# Nanobody design against an Acidimicrobiia cyclic nucleotide-binding domain protein

The nanobody covers a patch of strands and loops on its target, a cyclic nucleotide-binding domain-containing protein from an Acidimicrobiia bacterium. The patch mixes charged side chains, exposed backbone and a few nonpolar residues. All structures and changes in binding described here come from computation, not from experiment.

Target sequence, which may be one domain of the protein: MRHKDAKLELLRAVPLFANLDDGELADVGRHADEVSVGEGKVLVTQDTSGNSFYVIIEGRADVMKDGQKLAELGDGDFLGEMALLEDLPRSATVVTTAPTRVLEMHRRDFSSVLDSAPHLARKMLATLAHRLRHADEQLVT

Starting nanobody: QVQLQESGGGLVQAGGSLRLSCAVSGITISTAIMYWYRQAPGKQRELVAIISRSGGTDYADSAKGRFTISRDNTKNTVYLQMDNLKPEDTAVYYCNAVRGKDSYWGQGTQVTVSS

Predicted complex (target, then binder):
């Protein structure tokens, strides 16, 4: 019960899902599974195709590109949002630096949700259009 | 000054084994996340193995089941045991240490696997 409420709040913070109502967010959240990993585990690998999106429930990870640390991720941070929409190579490697619990969502499962609920796709397109209009600030992050 | 020195590379027949070493000075390896990368001619550098500060390990799919990363904190040295080598493993192998925002690289050691 509490995990379901906490899951939805984590997903609500994801920009792609920002305009979803509680019912729509719950529909998306049914395809996000909790996975626990130890320190030193690779969640995504640079230049490989990936089909998973992650939200950190509790933990820490480093974002690495060509062996250089670019950023740290912690509780509530997410990665691979675009992997839900496109099959493109990962731009960086993400390695856990502490025991970490994540929500994992696969693109195939997410695609099934969009196929059954086209209004979600429309809302997400509107969100992406907004982000594109402000891309000079978004591209910095 | 931080220095990483790889050694143990060479020519080996397919199916054979090599053990690479990365001797580190200037930092204590247990305070860094240690990586092995490799780069074949004309290809991008790719992750092979990782060992975390606490000793947790992970591997690229191409290395799982064949390669083992380990470390000896008393010698400040990281190892890569490579078994059942294939011609596709031919590359320069690099040791990399990351501590905070700092990233340090060795000069690499050549591994050549003949069929």
């Amino acid at each position: 019960m509490r995990h379901k409420d906490a899951k939805l709040e984590l997903l609500r913070a994801v920009p792609l899902f920002a305009n979803l109502d509680d019912g729509e967010l719950a529909d998306v959240g049914r395809h996000a599974d909790e996975v626990s990993v130890g320190e030193g585990k690779v969640l995504v690998t640079q230049d490989t195709s990936g089909n998973s999106f992650y939200v950190i429930i509790e933990g820490r990870a480093d974002v690495m590109k060509d062996g250089q640390k670019l950023a740290e991720l912690g509780d509530g941070d997410f990665l691979g949002e675009m992997a839900l929409l496109e099959d493109l190579p990962r731009s960086a490697t993400v390695v856990t630096t502490a025991p970490t619990r994540v929500l994992e969502m696969h693109r195939r499962d997410f695609s099934s949700v969009l196929d059954s609920a086209p209004h979600l796709a429309r809302k997400m397109l509107a969100t992406l259009a907004h982000r594109l209009r402000h891309a000079d600030e978004q591209l910095v992050t | 000054q931080v220095q990483l020195q790889e050694s143990g590379g060479g020519l080996v027949q397919a199916g054979g084994s090599l053990r690479l070493s990365c001797a580190v000075s200037g930092i204590t390896i247990s305070t860094a996340i240690m990586y092995w990368y490799r780069q074949a001619p004309g290809k991008q550098r790719e992750l092979v193995a990782i060992i975390s500060r606490s000793g947790g390990t992970d591997y690229a799919d191409s290395a799982k089941g064949r390669f083992t990363i380990s470390r000896d904190n008393t010698k400040n040295t990281v190892y890569l045991q490579m078994d059942n080598l294939k011609p596709e493993d031919t590359a320069v192998y690099y040791c990399n240490a990351v501590r905070g925002k700092d990233s340090y690289w060795g000069q690499g050691t050549q591994v050549t696997v003949s069929s």

Numbering runs sequentially along each chain and follows no antibody scheme. The target presents D62, M64, Q68, K69, T93 and V95 on strands, and E39 to V42, D66, G67 and T97 on loops. In the starting model, the nanobody's CDR2 lies along target E39 to V42 and reaches V95 and T97. CDR1 touches target M64 and T97, CDR3 meets M64 and G67, and two framework aromatics rest on G67.

Each step makes one mutation in the working design, the highest-ranked sequence up to that point, and is judged against it.

## Step 1: S103T

Changing S103 in CDR3 to threonine makes predicted binding stronger. The serine hydrogen-bonds to the backbone of target G67, whereas the threonine only grazes target G67 and K69. These contacts do not explain the gain. Threonine's branched side chain favors extended backbone and may steady this end of CDR3. S103T enters the working design.

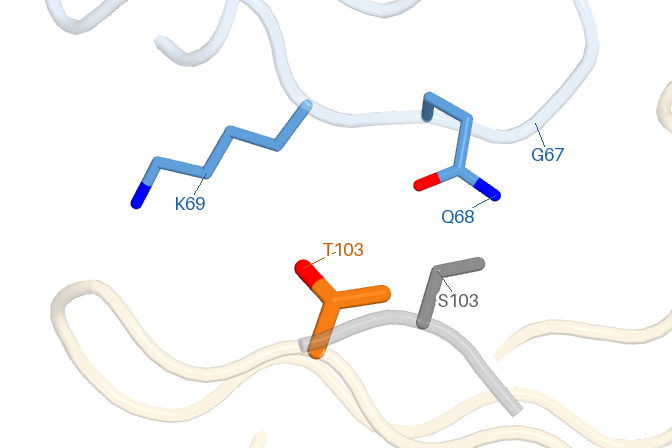
S103T near target G67, Q68 and K69, with the old side chain in gray, the new one in orange and target residues in blue. Throughout, dashed lines are the polar contacts of just the one model drawn; the description keeps to bonds found in a majority of the models.

## Step 2: S52A

With alanine in place of S52 in CDR2, predicted affinity rises. The serine both lies against target E39 and hydrogen-bonds to it, and the alanine keeps only the nonpolar contact. Binder R53 and S54 also offer E39 polar partners, so a further hydroxyl may not repay the cost of shedding its water. S52A is carried forward alongside S103T.

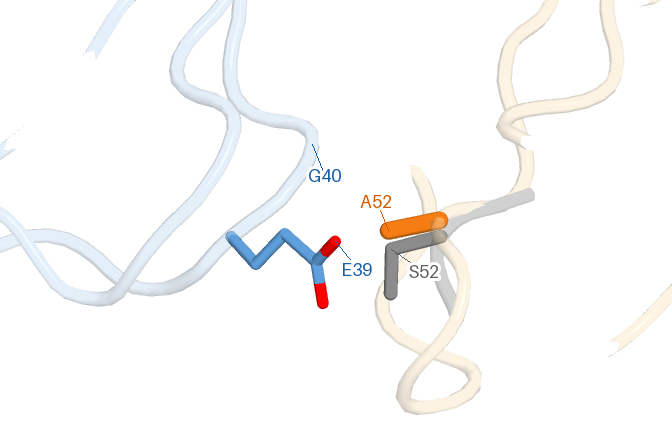
S52A beside target E39 and G40.

## Step 3: S54N

The CDR2 mutation S54N ranks lower than the working design. S54 makes two hydrogen bonds to target E39, one from its backbone and one from its side chain. Asparagine still touches E39 but makes neither, and a contact gained between binder V98 and target M64 does not compensate. An amide can donate hydrogen bonds, but the longer side chain probably fits this loop's geometry less well. Serine stays.

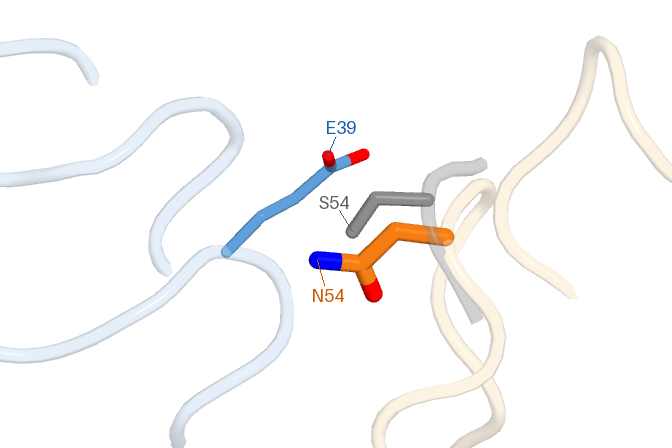
S54N next to target E39.

## Step 4: A52T

Threonine at CDR2 position 52 makes predicted binding much weaker. Where the alanine rests on target E39, the threonine sits against target G40. Binder T57 loses its backbone hydrogen bond to target K41, and binder D58 loses its contact with the same lysine, although V98 picks up target M64. The branched side chain seems too bulky for the space, disturbing how the rest of CDR2 meets the target loop. The working design keeps A52.

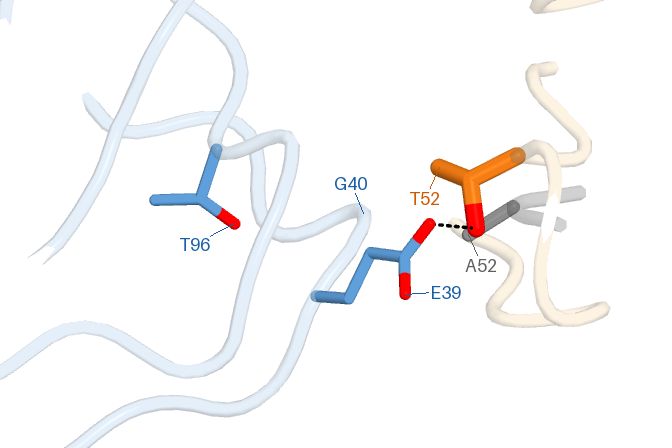
A52T with target E39, G40 and T96.

## Step 5: V98D

Predicted affinity falls sharply when V98 in CDR3 becomes aspartate. In the working design, the valine lies against target K69. An acid might seem a good partner for that lysine, but the model places it close to target D62, another negative charge.

The side-chain hydrogen bond from binder S54 to target E39 disappears, as does the backbone bond between binder G100 and target K69. Binder Q44 gains a contact with target D66. Repulsion and the loss of a nonpolar contact are the likely causes of the drop, and the mutation is discarded.

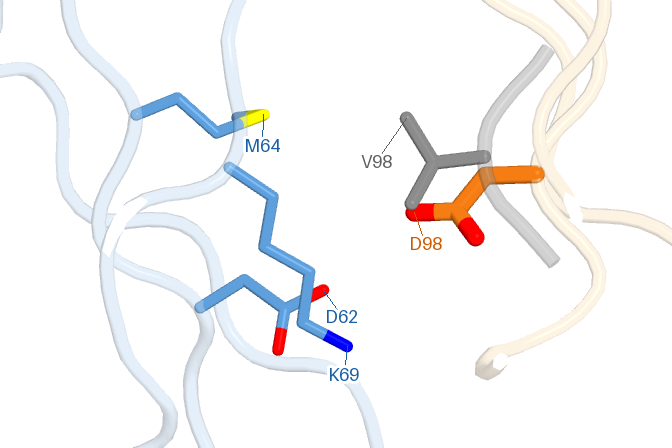
V98D among target D62, M64 and K69.

## Step 6: D58G

D58G, which removes a CDR2 side chain, is far inferior by the score. The aspartate lies against target K41 and V42 and hydrogen-bonds to the backbone of V42. Glycine instead forms a backbone-to-backbone bond with target G40.

The losses extend along the loop: binder R53 gives up its salt bridge to target E39 and its bond to the backbone of target T97, and S54 loses its backbone bond to E39. This suggests that D58 holds CDR2 in register against the target, so it remains in the working design.

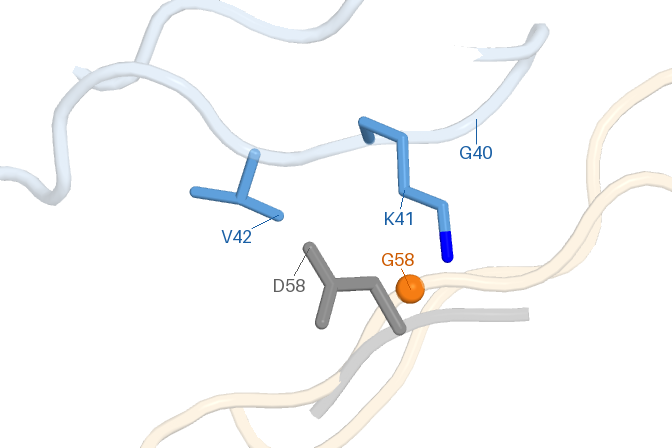
D58G alongside target G40, K41 and V42.

## Step 7: G100N

Replacing G100 in CDR3 with asparagine leaves predicted binding about the same. Both residues hydrogen-bond to target K69 through their own backbone, which plausibly explains why the added side chain matters little. Binder V98 gains a contact with target M64, with no clear benefit. The working design retains glycine.

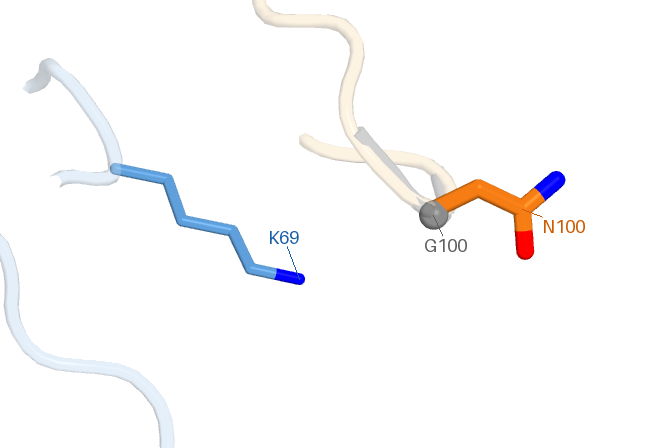
G100N near target K69.

## Step 8: S54D

Aspartate at CDR2 position 54 ranks far lower. No reliable model of the complex emerges, so its contacts are unknown. The serine donates hydrogen bonds to target E39, whereas a charged aspartate side chain cannot donate and would face a like charge. That could be why it fares worse than the neutral asparagine. S54D is not adopted.

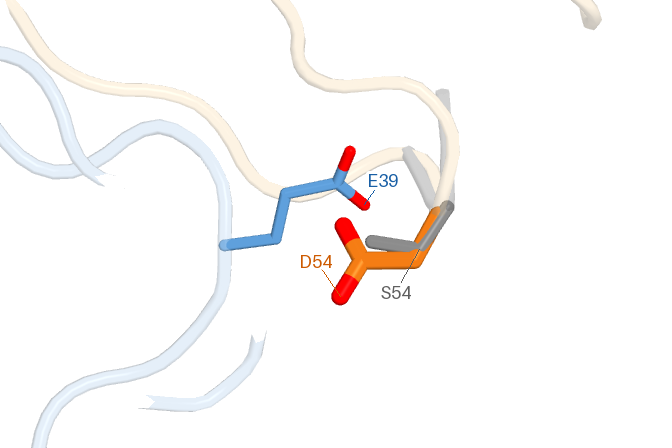
S54D beside target E39, with the variant laid onto the earlier design's pose.

## Step 9: Y35F

The CDR1 mutation Y35F makes predicted binding much weaker. In the working design, the tyrosine only brushes target M64 and V95, yet removing its hydroxyl leaves the placement of the nanobody uncertain. Such light contacts do not account for so large an effect. The hydroxyl may help organize the nanobody's own binding face, but this is conjecture. Y35 stays.

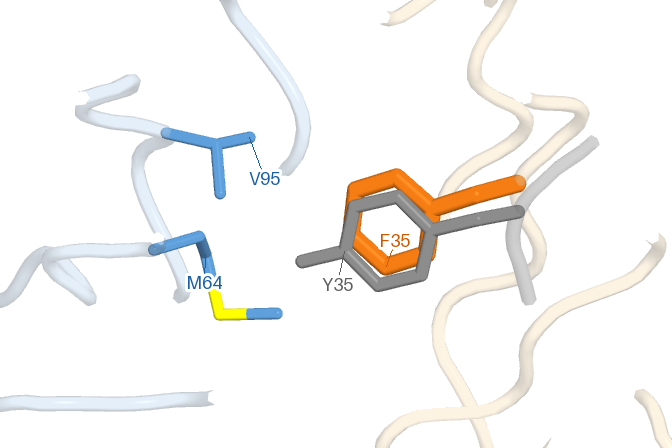
Y35F with target M64 and V95.

## Step 10: Y35D

With aspartate at the same position, predicted affinity falls steeply. The variant has no dependable bound structure to compare with the tyrosine's light contacts. A short, charged side chain is presumably a poor neighbor for the nonpolar target M64 and V95, although Y35F shows that a large loss needs no charge. The working design is unchanged.

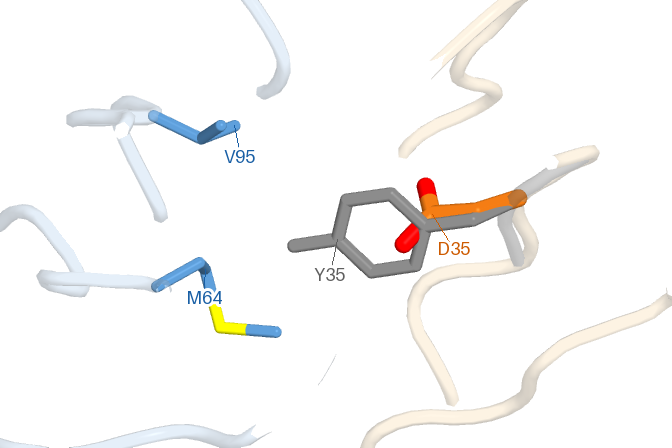
Y35D near target M64 and V95, with the variant placed on the earlier design's pose.

## Step 11: Y35N

Y35N also ranks well below the working design, and its binding mode is unresolved. Asparagine is neutral and can hydrogen-bond, but lacks the ring and reach that bring tyrosine to target M64 and V95. Neither a ring alone nor a small polar group appears sufficient here, and tyrosine is retained.

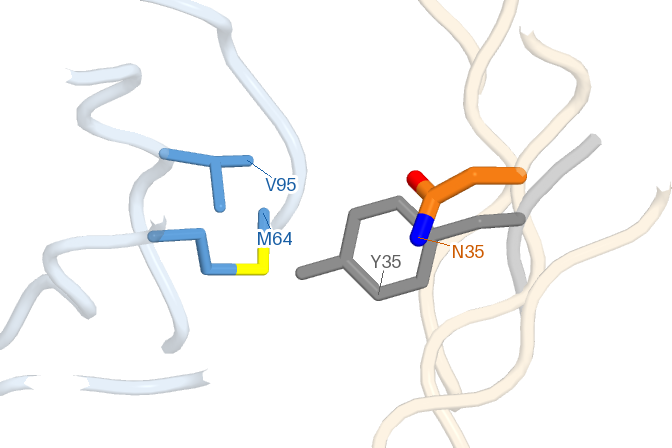
Y35N beside target M64 and V95.

## Step 12: R53I

Exchanging R53 in CDR2 for isoleucine is markedly inferior by the score. The arginine lies against target E39, forms a salt bridge with it and hydrogen-bonds to the backbone of target T97, linking two target loops. An isoleucine side chain can make neither polar interaction, which is a likely reason the variant cannot be placed with confidence. R53 is kept.

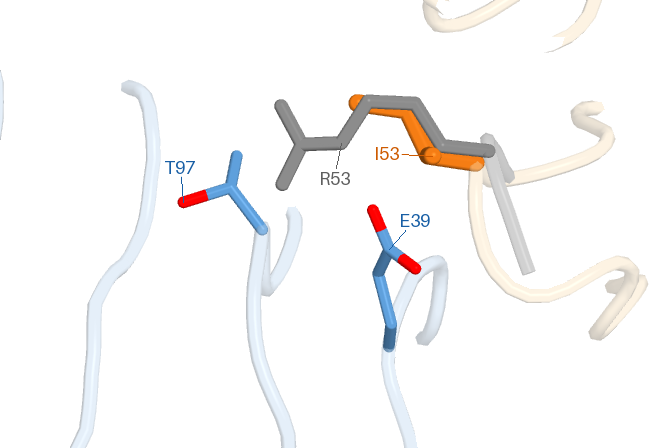
R53I with target E39 and T97, the variant superimposed on the earlier design's pose.

## Step 13: A52L

Leucine at CDR2 position 52 makes predicted binding far weaker. The alanine fits against target E39, while the leucine variant yields no trustworthy complex. Polar threonine and nonpolar leucine both do much worse than alanine, which points to size as the limit. Alanine remains in place.

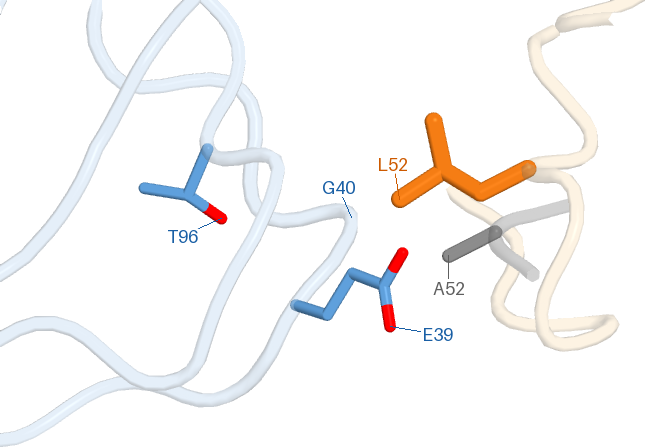
A52L next to target E39, G40 and T96.

## Step 14: D58Y

Predicted affinity drops a long way with the CDR2 mutation D58Y, and no convincing bound arrangement is found. A large ring probably cannot reproduce the aspartate's fit against target K41 and V42 or its bond to the V42 backbone. Together with D58G, this suggests a need for a compact hydrogen-bond acceptor. The mutation is set aside.

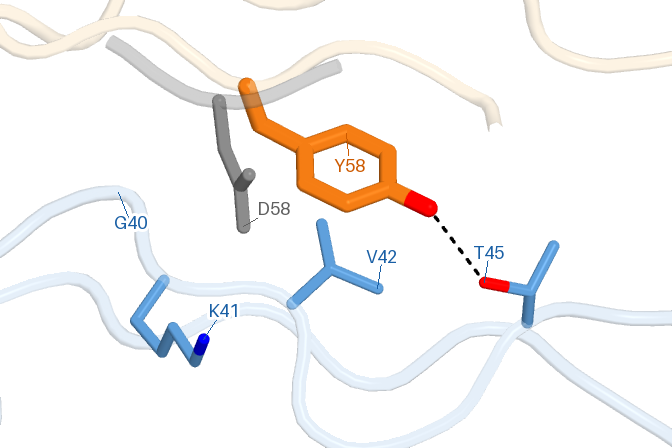
D58Y among target G40, K41, V42 and T45.

## Step 15: I50V

Shortening I50 in CDR2 to valine ranks higher than the working design. The isoleucine presses on target V42 and V95, whereas the valine makes only slight contact with these and with target G40. Elsewhere, framework L47 now meets target V42, and V98 in CDR3 meets target M64.

Removing one carbon may let the surrounding surfaces settle together. The V98 contact is unlikely to be the whole explanation, since it also appears in variants that rank lower. I50V joins S52A and S103T in the working design.

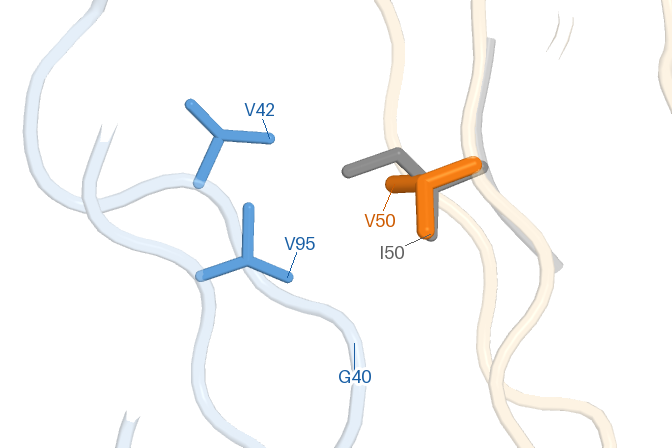
I50V with target G40, V42 and V95.

## Step 16: Y35R

Arginine at CDR1 position 35 is much inferior by the score. In the updated working design, the tyrosine sits firmly against target M64 and V95. Arginine could in principle pair with target D62, but no credible complex is predicted. Length and hydrogen-bonding capacity apparently cannot replace tyrosine's particular shape and chemistry, so Y35 is kept.

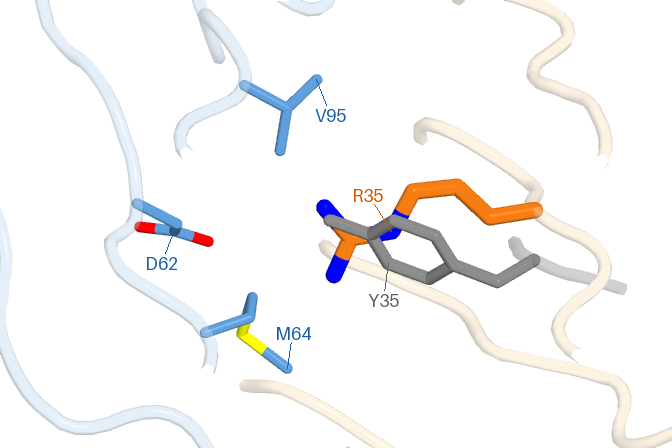
Y35R near target D62, M64 and V95.

## Step 17: S54D

S54D, now made in the design that carries V50, makes predicted binding much weaker. The serine still forms both hydrogen bonds to target E39, and the aspartate variant again lacks a reliable placement. The same outcome in two backgrounds supports a local mismatch between the two acids. The working design keeps serine.

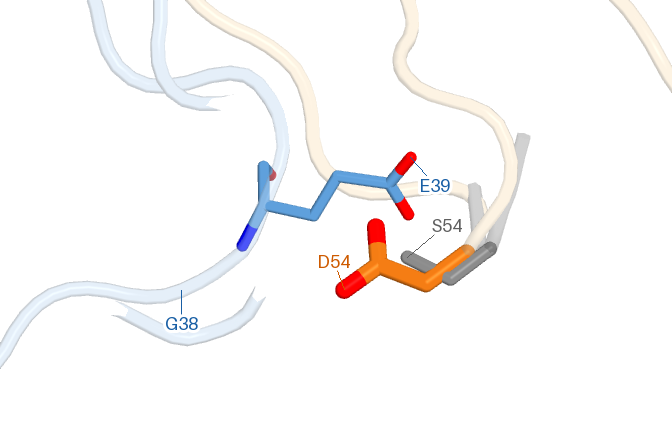
S54D beside target G38 and E39, with the variant overlaid on the earlier design's pose.

## The resulting design

The best design carries I50V, S52A and S103T. It ranks far higher than the starting nanobody, and its interface is predicted with confidence.

Final sequence: QVQLQESGGGLVQAGGSLRLSCAVSGITISTAIMYWYRQAPGKQRELVAVIARSGGTDYADSAKGRFTISRDNTKNTVYLQMDNLKPEDTAVYYCNAVRGKDTYWGQGTQVTVSS

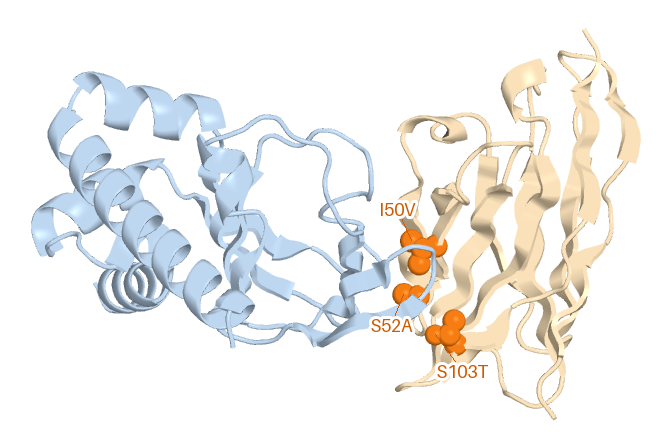
The whole final complex, with the target in pale blue, the binder in pale orange and the side chains that differ from the start as orange spheres.

## What this target wants from a binder

The predictions favor a closely fitted CDR2 along target E39 to V42. E39 is best met by arginine at binder position 53, which also reaches the T97 backbone, and by serine at 54. Aspartate at binder 58 contacts target K41 and V42 and appears to anchor the loop. Among the residues tried, alanine is preferred at 52 and valine at 50, where less bulk may let binder L47 reach target V42.

Over the strands, the models favor tyrosine at binder 35 against target M64 and V95, and valine at 98 against M64 and K69. Binder 100 bonds to K69 through its backbone and accepts glycine or asparagine. Threonine is preferred to serine at 103, for reasons the contacts leave open. Binder I33 on target T97, and Y37 and W105 on target G67, complete the modelled interface but are untested.

The predictions argue against acidic residues at binder 54 and 98, near target E39 and D62, and against added bulk at 52. They also disfavor every tested replacement for Y35, R53, S54 and D58, even one as conservative as Y35F.